# Side-chain changes at the interface of a minibinder with bacterial RidA

The target, the bacterial enamine deaminase RidA: MRTLLPEGWPRPKGYANGIEADGRLVFVAGQIGWTPEGVFEANTLSAQFAQTLDNTLAILREANAGPEHIARMTWYITDKRAYLGSLAEIGAIWREKMGRNFPAMAVVEVKALIEDAALIEIETTAVVPR

The starting design, an 88-residue minibinder: QNDEEISVEELERLLRSLEKAADQLEELMAEEDPDEGAIDFILGPFGQVARAAGDALEAAAEALSPEEVEYYRKYIEELERRVEEKRQ

Modelled complex:
Amino acid sequence: MRTLLPEGWPRPKGYANGIEADGRLVFVAGQIGWTPEGVFEANTLSAQFAQTLDNTLAILREANAGPEHIARMTWYITDKRAYLGSLAEIGAIWREKMGRNFPAMAVVEVKALIEDAALIEIETTAVVPR
Amino acid sequence: QNDEEISVEELERLLRSLEKAADQLEELMAEEDPDEGAIDFILGPFGQVARAAGDALEAAAEALSPEEVEYYRKYIEELERRVEEKRQ
Repeated sequence: MRTLLPEGWPRPKGYANGIEADGRLVFVAGQIGWTPEGVFEANTLSAQFAQTLDNTLAILREANAGPEHIARMTWYITDKRAYLGSLAEIGAIWREKMGRNFPAMAVVEVKALIEDAALIEIETTAVVPR
Repeated sequence: QNDEEISVEELERLLRSLEKAADQLEELMAEEDPDEGAIDFILGPFGQVARAAGDALEAAAEALSPEEVEYYRKYIEELERRVEEKRQ
């Protein structure tokens, strides 16, 4: 994958402005912070984020993909201030599960997610070299 | 709880987030092979957390003494300076 940045633009912090990739496309449906059995064991944004990433990575493994193949993520959260108040925890979880991989990302606050207990949903696209 | 008490609780939560973020940056930067990604993940939104803390301080101002307001304002500024010094 190749990180894209127009000449003279400032370096983005904790994401890529663009990713160019060639290979097999892997589309992961929006994942939420429940167990594979549909149980919300956690009630904090950071704990649900951890479970959401685990679910996402488990699906990617079915395509022989890992965090290094993720080109795009979109985060849907229900509480912007909970996100800002969990910054250190989210960063530590990212480092543990994503390592030093930086996809093109967006984080947006939405009025609600379809599951009432969900605090975060993440939509992921990966590209695996042939 | 009234609006001022809720705002003080929010202020304290955001200040703890800023403190934890600043502390985590120090730990990450002290590592033998610093993880630029983890550092950037904290640095990117840090300014928004500080702004949110400032907004919460403004909302809580009537529940605080003038001395407390000045203390919190200086503390937010100190945490911002700590992080700015590490943006090398």

The site centred on a helical stretch of the target, which presented the nonpolar L84, L87, A88 and I90 alongside the charged R81, E89 and R95. Target loops added R11, K13, G14 and R100. The binder met this surface mainly with its first two helices and the loop between them.

All structures and outcomes here were computed rather than measured. Each step applied its changes to the best design so far, the incumbent, and was judged against it.

## 1. A21V and V49N

As far as binding the target goes, A21V with V49N was predicted to be highly detrimental. In the binder, A21 of helix 1 had grazed target L87 and A88, and V49 of helix 2 had rested against target L84. The variant could not be placed reliably. Crowding by valine or a polar amide beside a leucine might have been responsible, but the two were not separated.

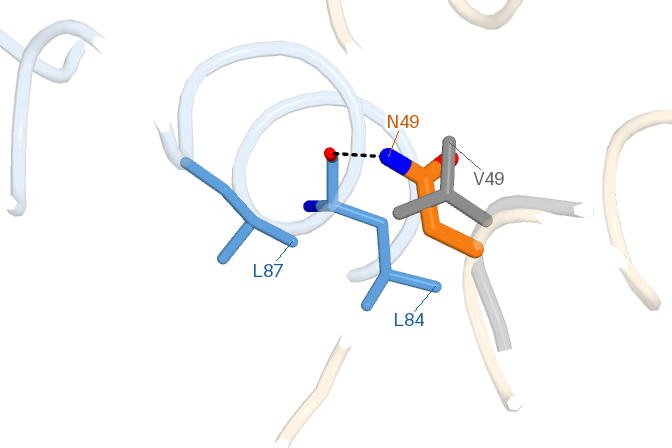
V49N beside target L84 and L87, with the old side chain in gray, the new one in orange and target residues in blue. Dashes in these pictures mark polar contacts in a single prediction; the text goes by what most predictions agree on, which may be fewer bonds.

## 2. L28G

The L28G variant probably bound far less strongly, according to the prediction. Binder L28, in helix 1, had lain against target R95, and without it no dependable complex emerged. Glycine presumably left the arginine's hydrocarbon stem uncovered and may also have loosened the helix.

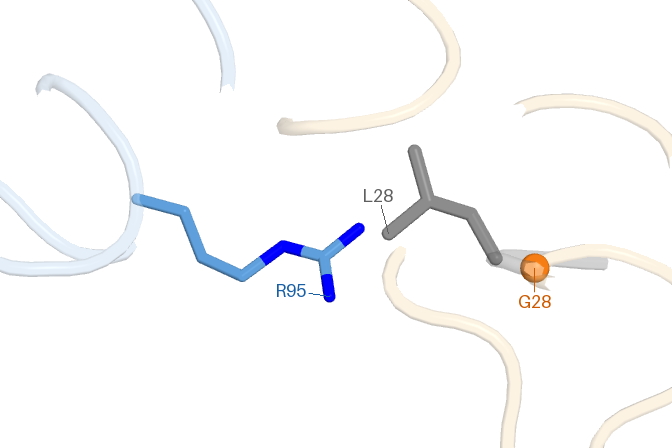
L28G beside target R95.

## 3. Q24F

What Q24F did to predicted binding was strengthen it greatly. The binder's glutamine, in helix 1, had contacted only target A88, whereas phenylalanine covered A88, G91 and A92. Such small residues leave a shallow surface that plausibly suited a flat ring. Elsewhere, binder I42 reached target L87, F41 left target G14, and binder R87 no longer sat near the like-charged target K13. The variant became the incumbent.

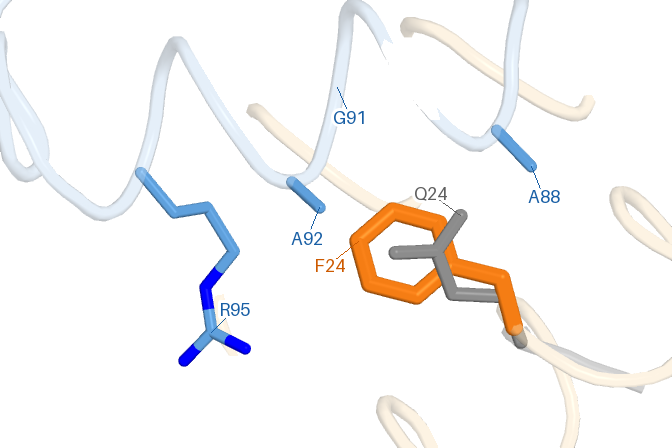
Q24F with target A88, G91, A92 and R95.

## 4. F24E

For modelled binding, F24E was severely detrimental. The binder lost the ring that had covered target A88, G91 and A92, and its position became uncertain. A carboxylate is costly to remove from water, and these residues have no side chains that could compensate it. F24 was retained.

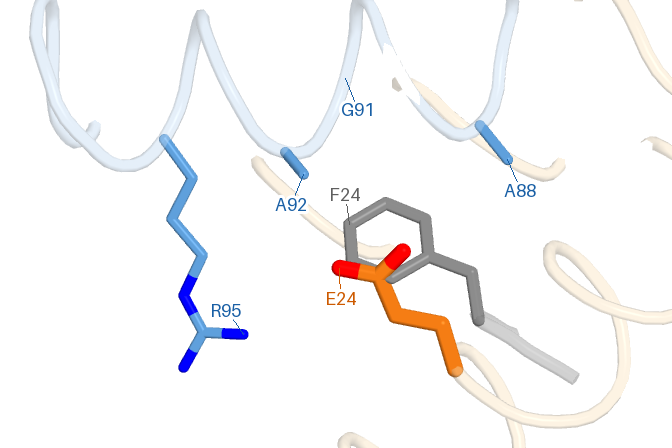
F24E with target A88, G91, A92 and R95.

## 5. E10M and F24E

The variant carrying E10M and F24E was expected to bind far less strongly, and it gave no trustworthy complex. Binder E10, in helix 1, had lain against target R81 in a salt bridge, which methionine cannot form. However, F24E alone had already caused a comparable decline, so the cost of E10M remained unknown.

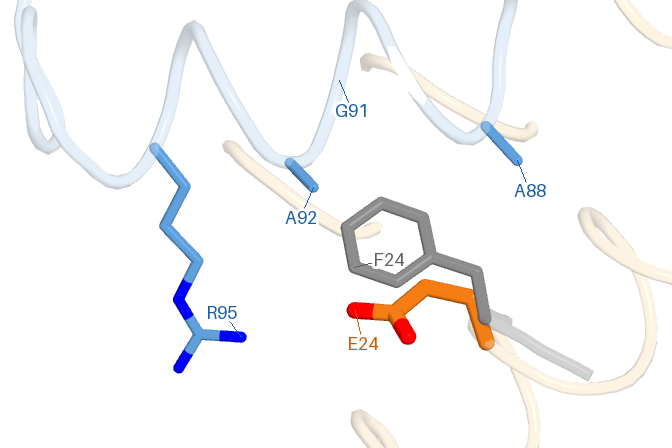
F24E near target A88, G91, A92 and R95.

## 6. P45G

P45G strengthened computed binding by a wide margin. The proline, in binder helix 2, had pressed on target L87, which glycine only brushed. Binder L14 gained contact with target L84, while Q48 drew back from it and S17 lost a hydrogen bond to the backbone of target G85. Removing a rigid ring may have let the helices settle differently, although the contacts alone did not explain so large a gain. The change was carried forward.

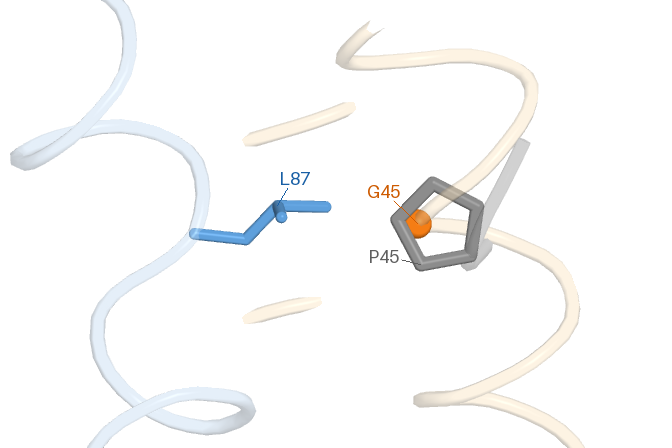
P45G beside target L87.

## 7. L14E and Q48F

In terms of predicted binding, L14E with Q48F was strongly detrimental. Binder residue 14, in helix 1, exchanged its packing on target L84 for a salt bridge to target R81, while F48, in helix 2, engaged the L84 that glutamine had only skimmed. Binder E10 stopped packing on R81, and S17 lost its hydrogen bond to the L84 backbone. The new contacts apparently did not repay these losses, though neither change could be blamed individually.

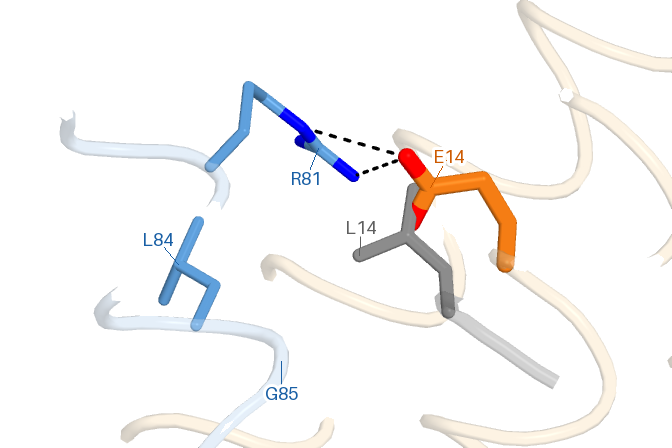
L14E with target R81, L84 and G85.

## 8. F41I

The F41I variant probably bound much less strongly, to judge from the model. Binder F41, in helix 2, had spanned target L87, I90 and G91, and with isoleucine no credible arrangement was found. Since both residues are hydrophobic, the reach and flat shape of the ring seemed to matter.

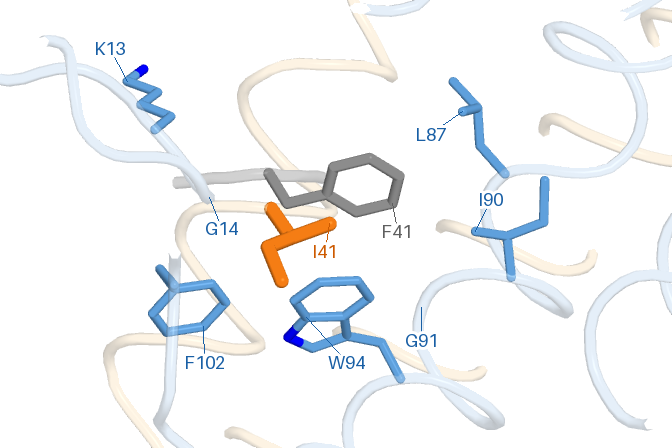
F41I with target K13, G14, L87, I90, G91, W94 and F102.

## 9. D33E and G37T

Together, D33E and G37T weakened predicted binding sharply. Binder D33, in the loop, had held target R100 through a salt bridge and a backbone hydrogen bond, whereas the longer glutamate hardly reached it. In helix 2, G37 had lightly touched target G14 and F102; threonine packed against R100 and F102, and binder F41 regained target G14. Either the longer acid or the added bulk could have disturbed the pairing with R100.

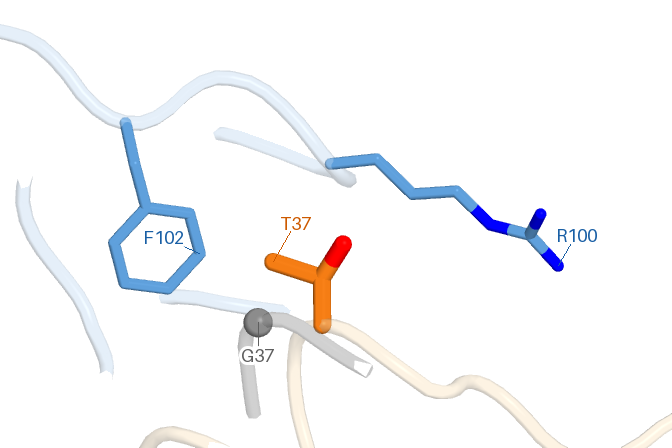
G37T beside target R100 and F102.

## 10. R13P and A21V

As far as binding goes, R13P with A21V was computed to be very detrimental. Binder R13 had no persistent target contact, nor did proline, but proline can distort a helix. V21 pressed on target L87, which alanine had only grazed, and binder F41 reached target G14. Meanwhile binder E10, L14 and I42 lost their packing on target R81, L84 and L87, respectively. A21V had now appeared in two unfavorable pairs, which cast suspicion on it without isolating it.

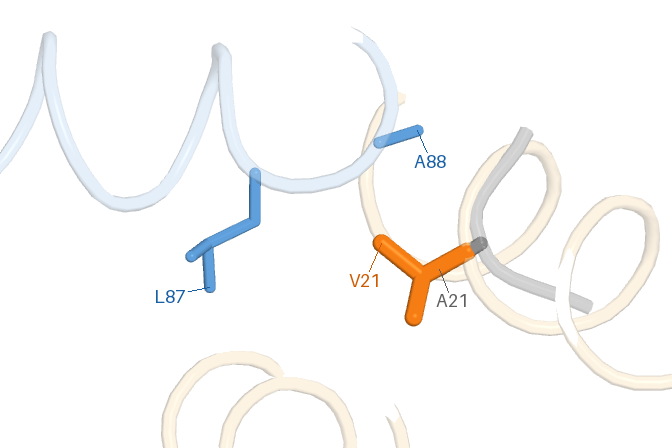
A21V beside target L87 and A88.

## 11. Q48R

The Q48R variant was predicted to bind less strongly. Like glutamine, the binder's arginine made only marginal contact with target L84. Binder D35 gained a salt bridge to target R100, but A38 lost contact with target R95, and binder R87 again approached target K13. Added positive charge may have been unwelcome at an already basic site, though the local contacts showed no clear cause.

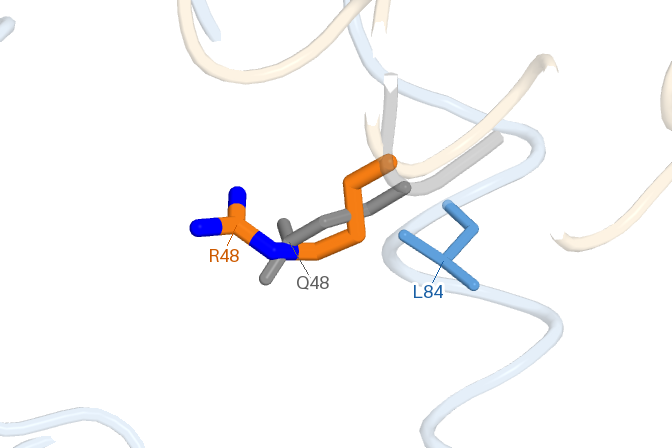
Q48R beside target L84.

## 12. E10D and F41Q

What E10D and F41Q did to modelled binding was weaken it. The binder's shorter D10 kept the salt bridge to target R81 but no longer lay along it. Q41 contacted target G14 in place of L87, I90 and G91, while binder A21 moved onto L87. Loss of the ring was a plausible cause, given step 8, but the contacts did not explain why this pair fared less badly than F41I.

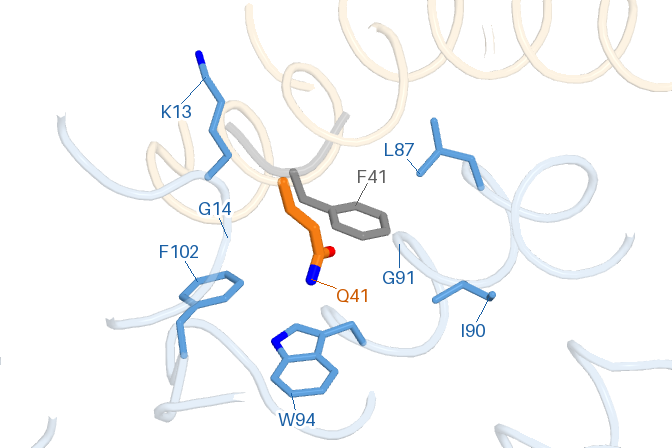
F41Q with target K13, G14, L87, I90, G91, W94 and F102.

## 13. E31Y

For predicted binding, E31Y was highly detrimental. Binder E31, in the loop, had formed a salt bridge with target R95, which the neutral tyrosine scarcely touched. Binder D33 lost its backbone hydrogen bond to target R100, and D35 shifted its packing from R100 to R95 while gaining a salt bridge to R100. The rearranged loop apparently could not make up for the missing acid.

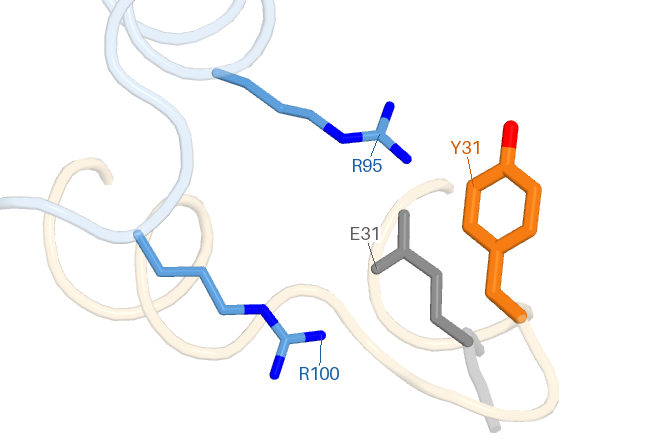
E31Y beside target R95 and R100.

## 14. L28K

The L28K variant was expected to bind much less strongly, and its placement on the target was unreliable. Lysine put a positive charge where the binder's leucine had rested on target R95, so repulsion may have contributed. Since glycine had fared similarly, the simpler inference was that this position needed a substantial nonpolar side chain.

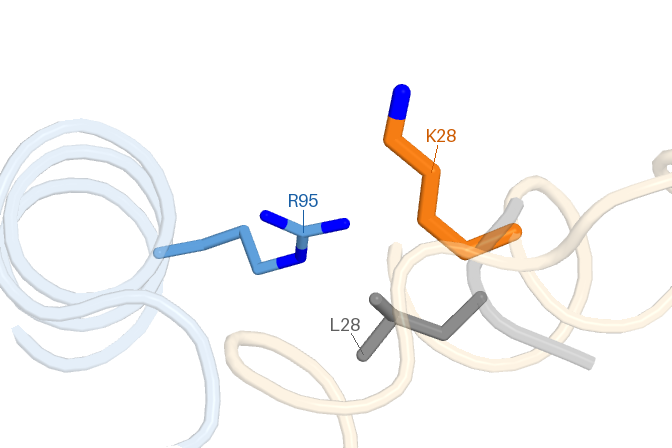
L28K beside target R95.

## 15. S17G and V49A

S17G and V49A together strengthened predicted binding. Binder S17, in helix 1, had packed on target G85 and hydrogen-bonded to the backbone of L84; glycine merely skirted G85. A49 kept valine's contact with target L84 but gave up L87. Binder F41 now reached target Y83, and Q48 returned to L84. Smaller side chains may have allowed a closer approach, although the credit could not be divided. The variant became the incumbent.

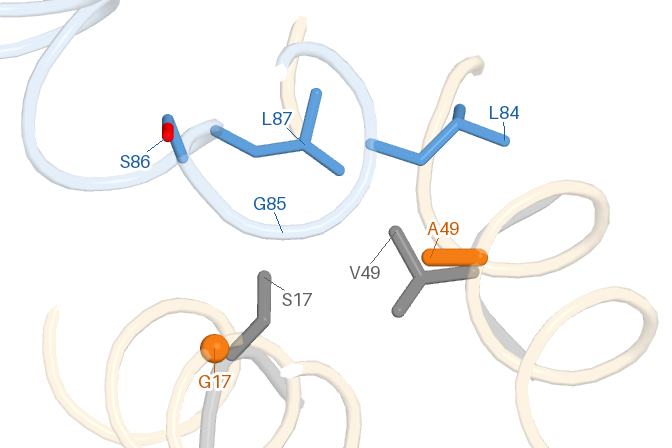
S17G and V49A with target L84, G85, S86 and L87.

## 16. F24Y

As far as computed binding goes, F24Y was essentially neutral. The binder's tyrosine covered target A88, G91 and A92 just as phenylalanine had, and binder D35 gained a salt bridge to target R100. The shared ring appeared to be what counted, with the hydroxyl merely tolerated. The incumbent kept F24.

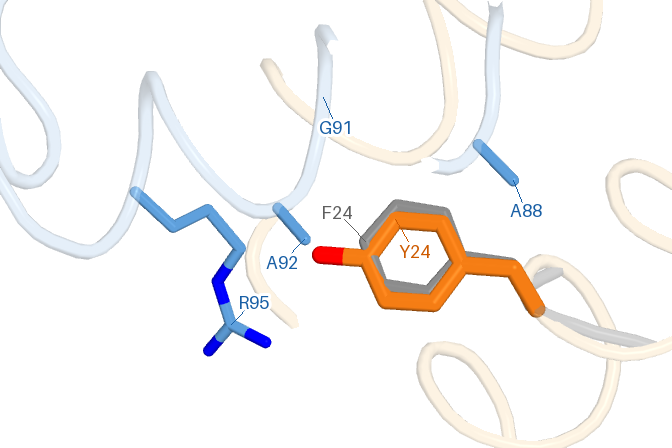
F24Y with target A88, G91, A92 and R95.

## The final design and the preferences of the site

The best design overall came from step 15 and carried S17G, Q24F, P45G and V49A. It was predicted to bind far more strongly than the starting design, with a confidently modelled interface.

Its sequence: QNDEEISVEELERLLRGLEKAADFLEELMAEEDPDEGAIDFILGGFGQAARAAGDALEAAAEALSPEEVEYYRKYIEELERRVEEKRQ

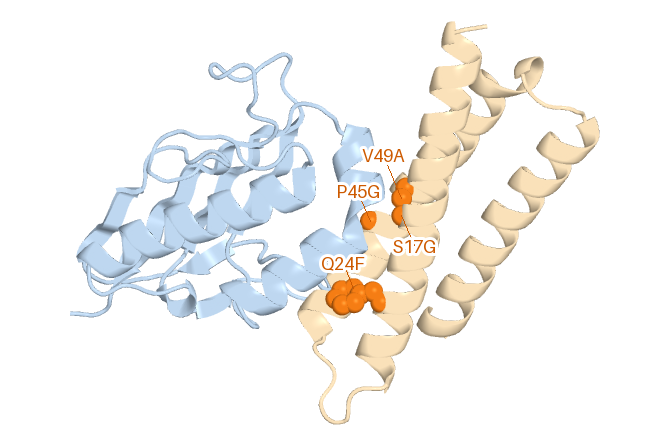
The final complex, with the target in pale blue, the binder in pale orange and side chains that differ from the start as orange spheres.

The predictions favored an interface built on two aromatic binder residues: phenylalanine or tyrosine at 24, over target A88, G91 and A92, and phenylalanine at 41, against target Y83, L87, I90 and G91. Leucine was preferred at binder position 28, beside target R95, and binder L14 and I42 added nonpolar contacts with target L84 and L87. Nearby, small binder residues did well: glycine at 45 and, as a pair, glycine at 17 with alanine at 49.

Around this core, the models favored acids facing the target's arginines. The clearest case was binder E31 with R95, accompanied by E10 with R81, D33 with R100, D35 with R95 and D40 with R11; binder K20 paired with target E89. The predictions argued against glutamate at binder position 24, glycine or lysine at 28, tyrosine at 31, isoleucine at 41 and arginine at 48. Extra bulk at binder positions 21 and 37 and proline at 13 were also best avoided, although these had been tested only alongside other changes.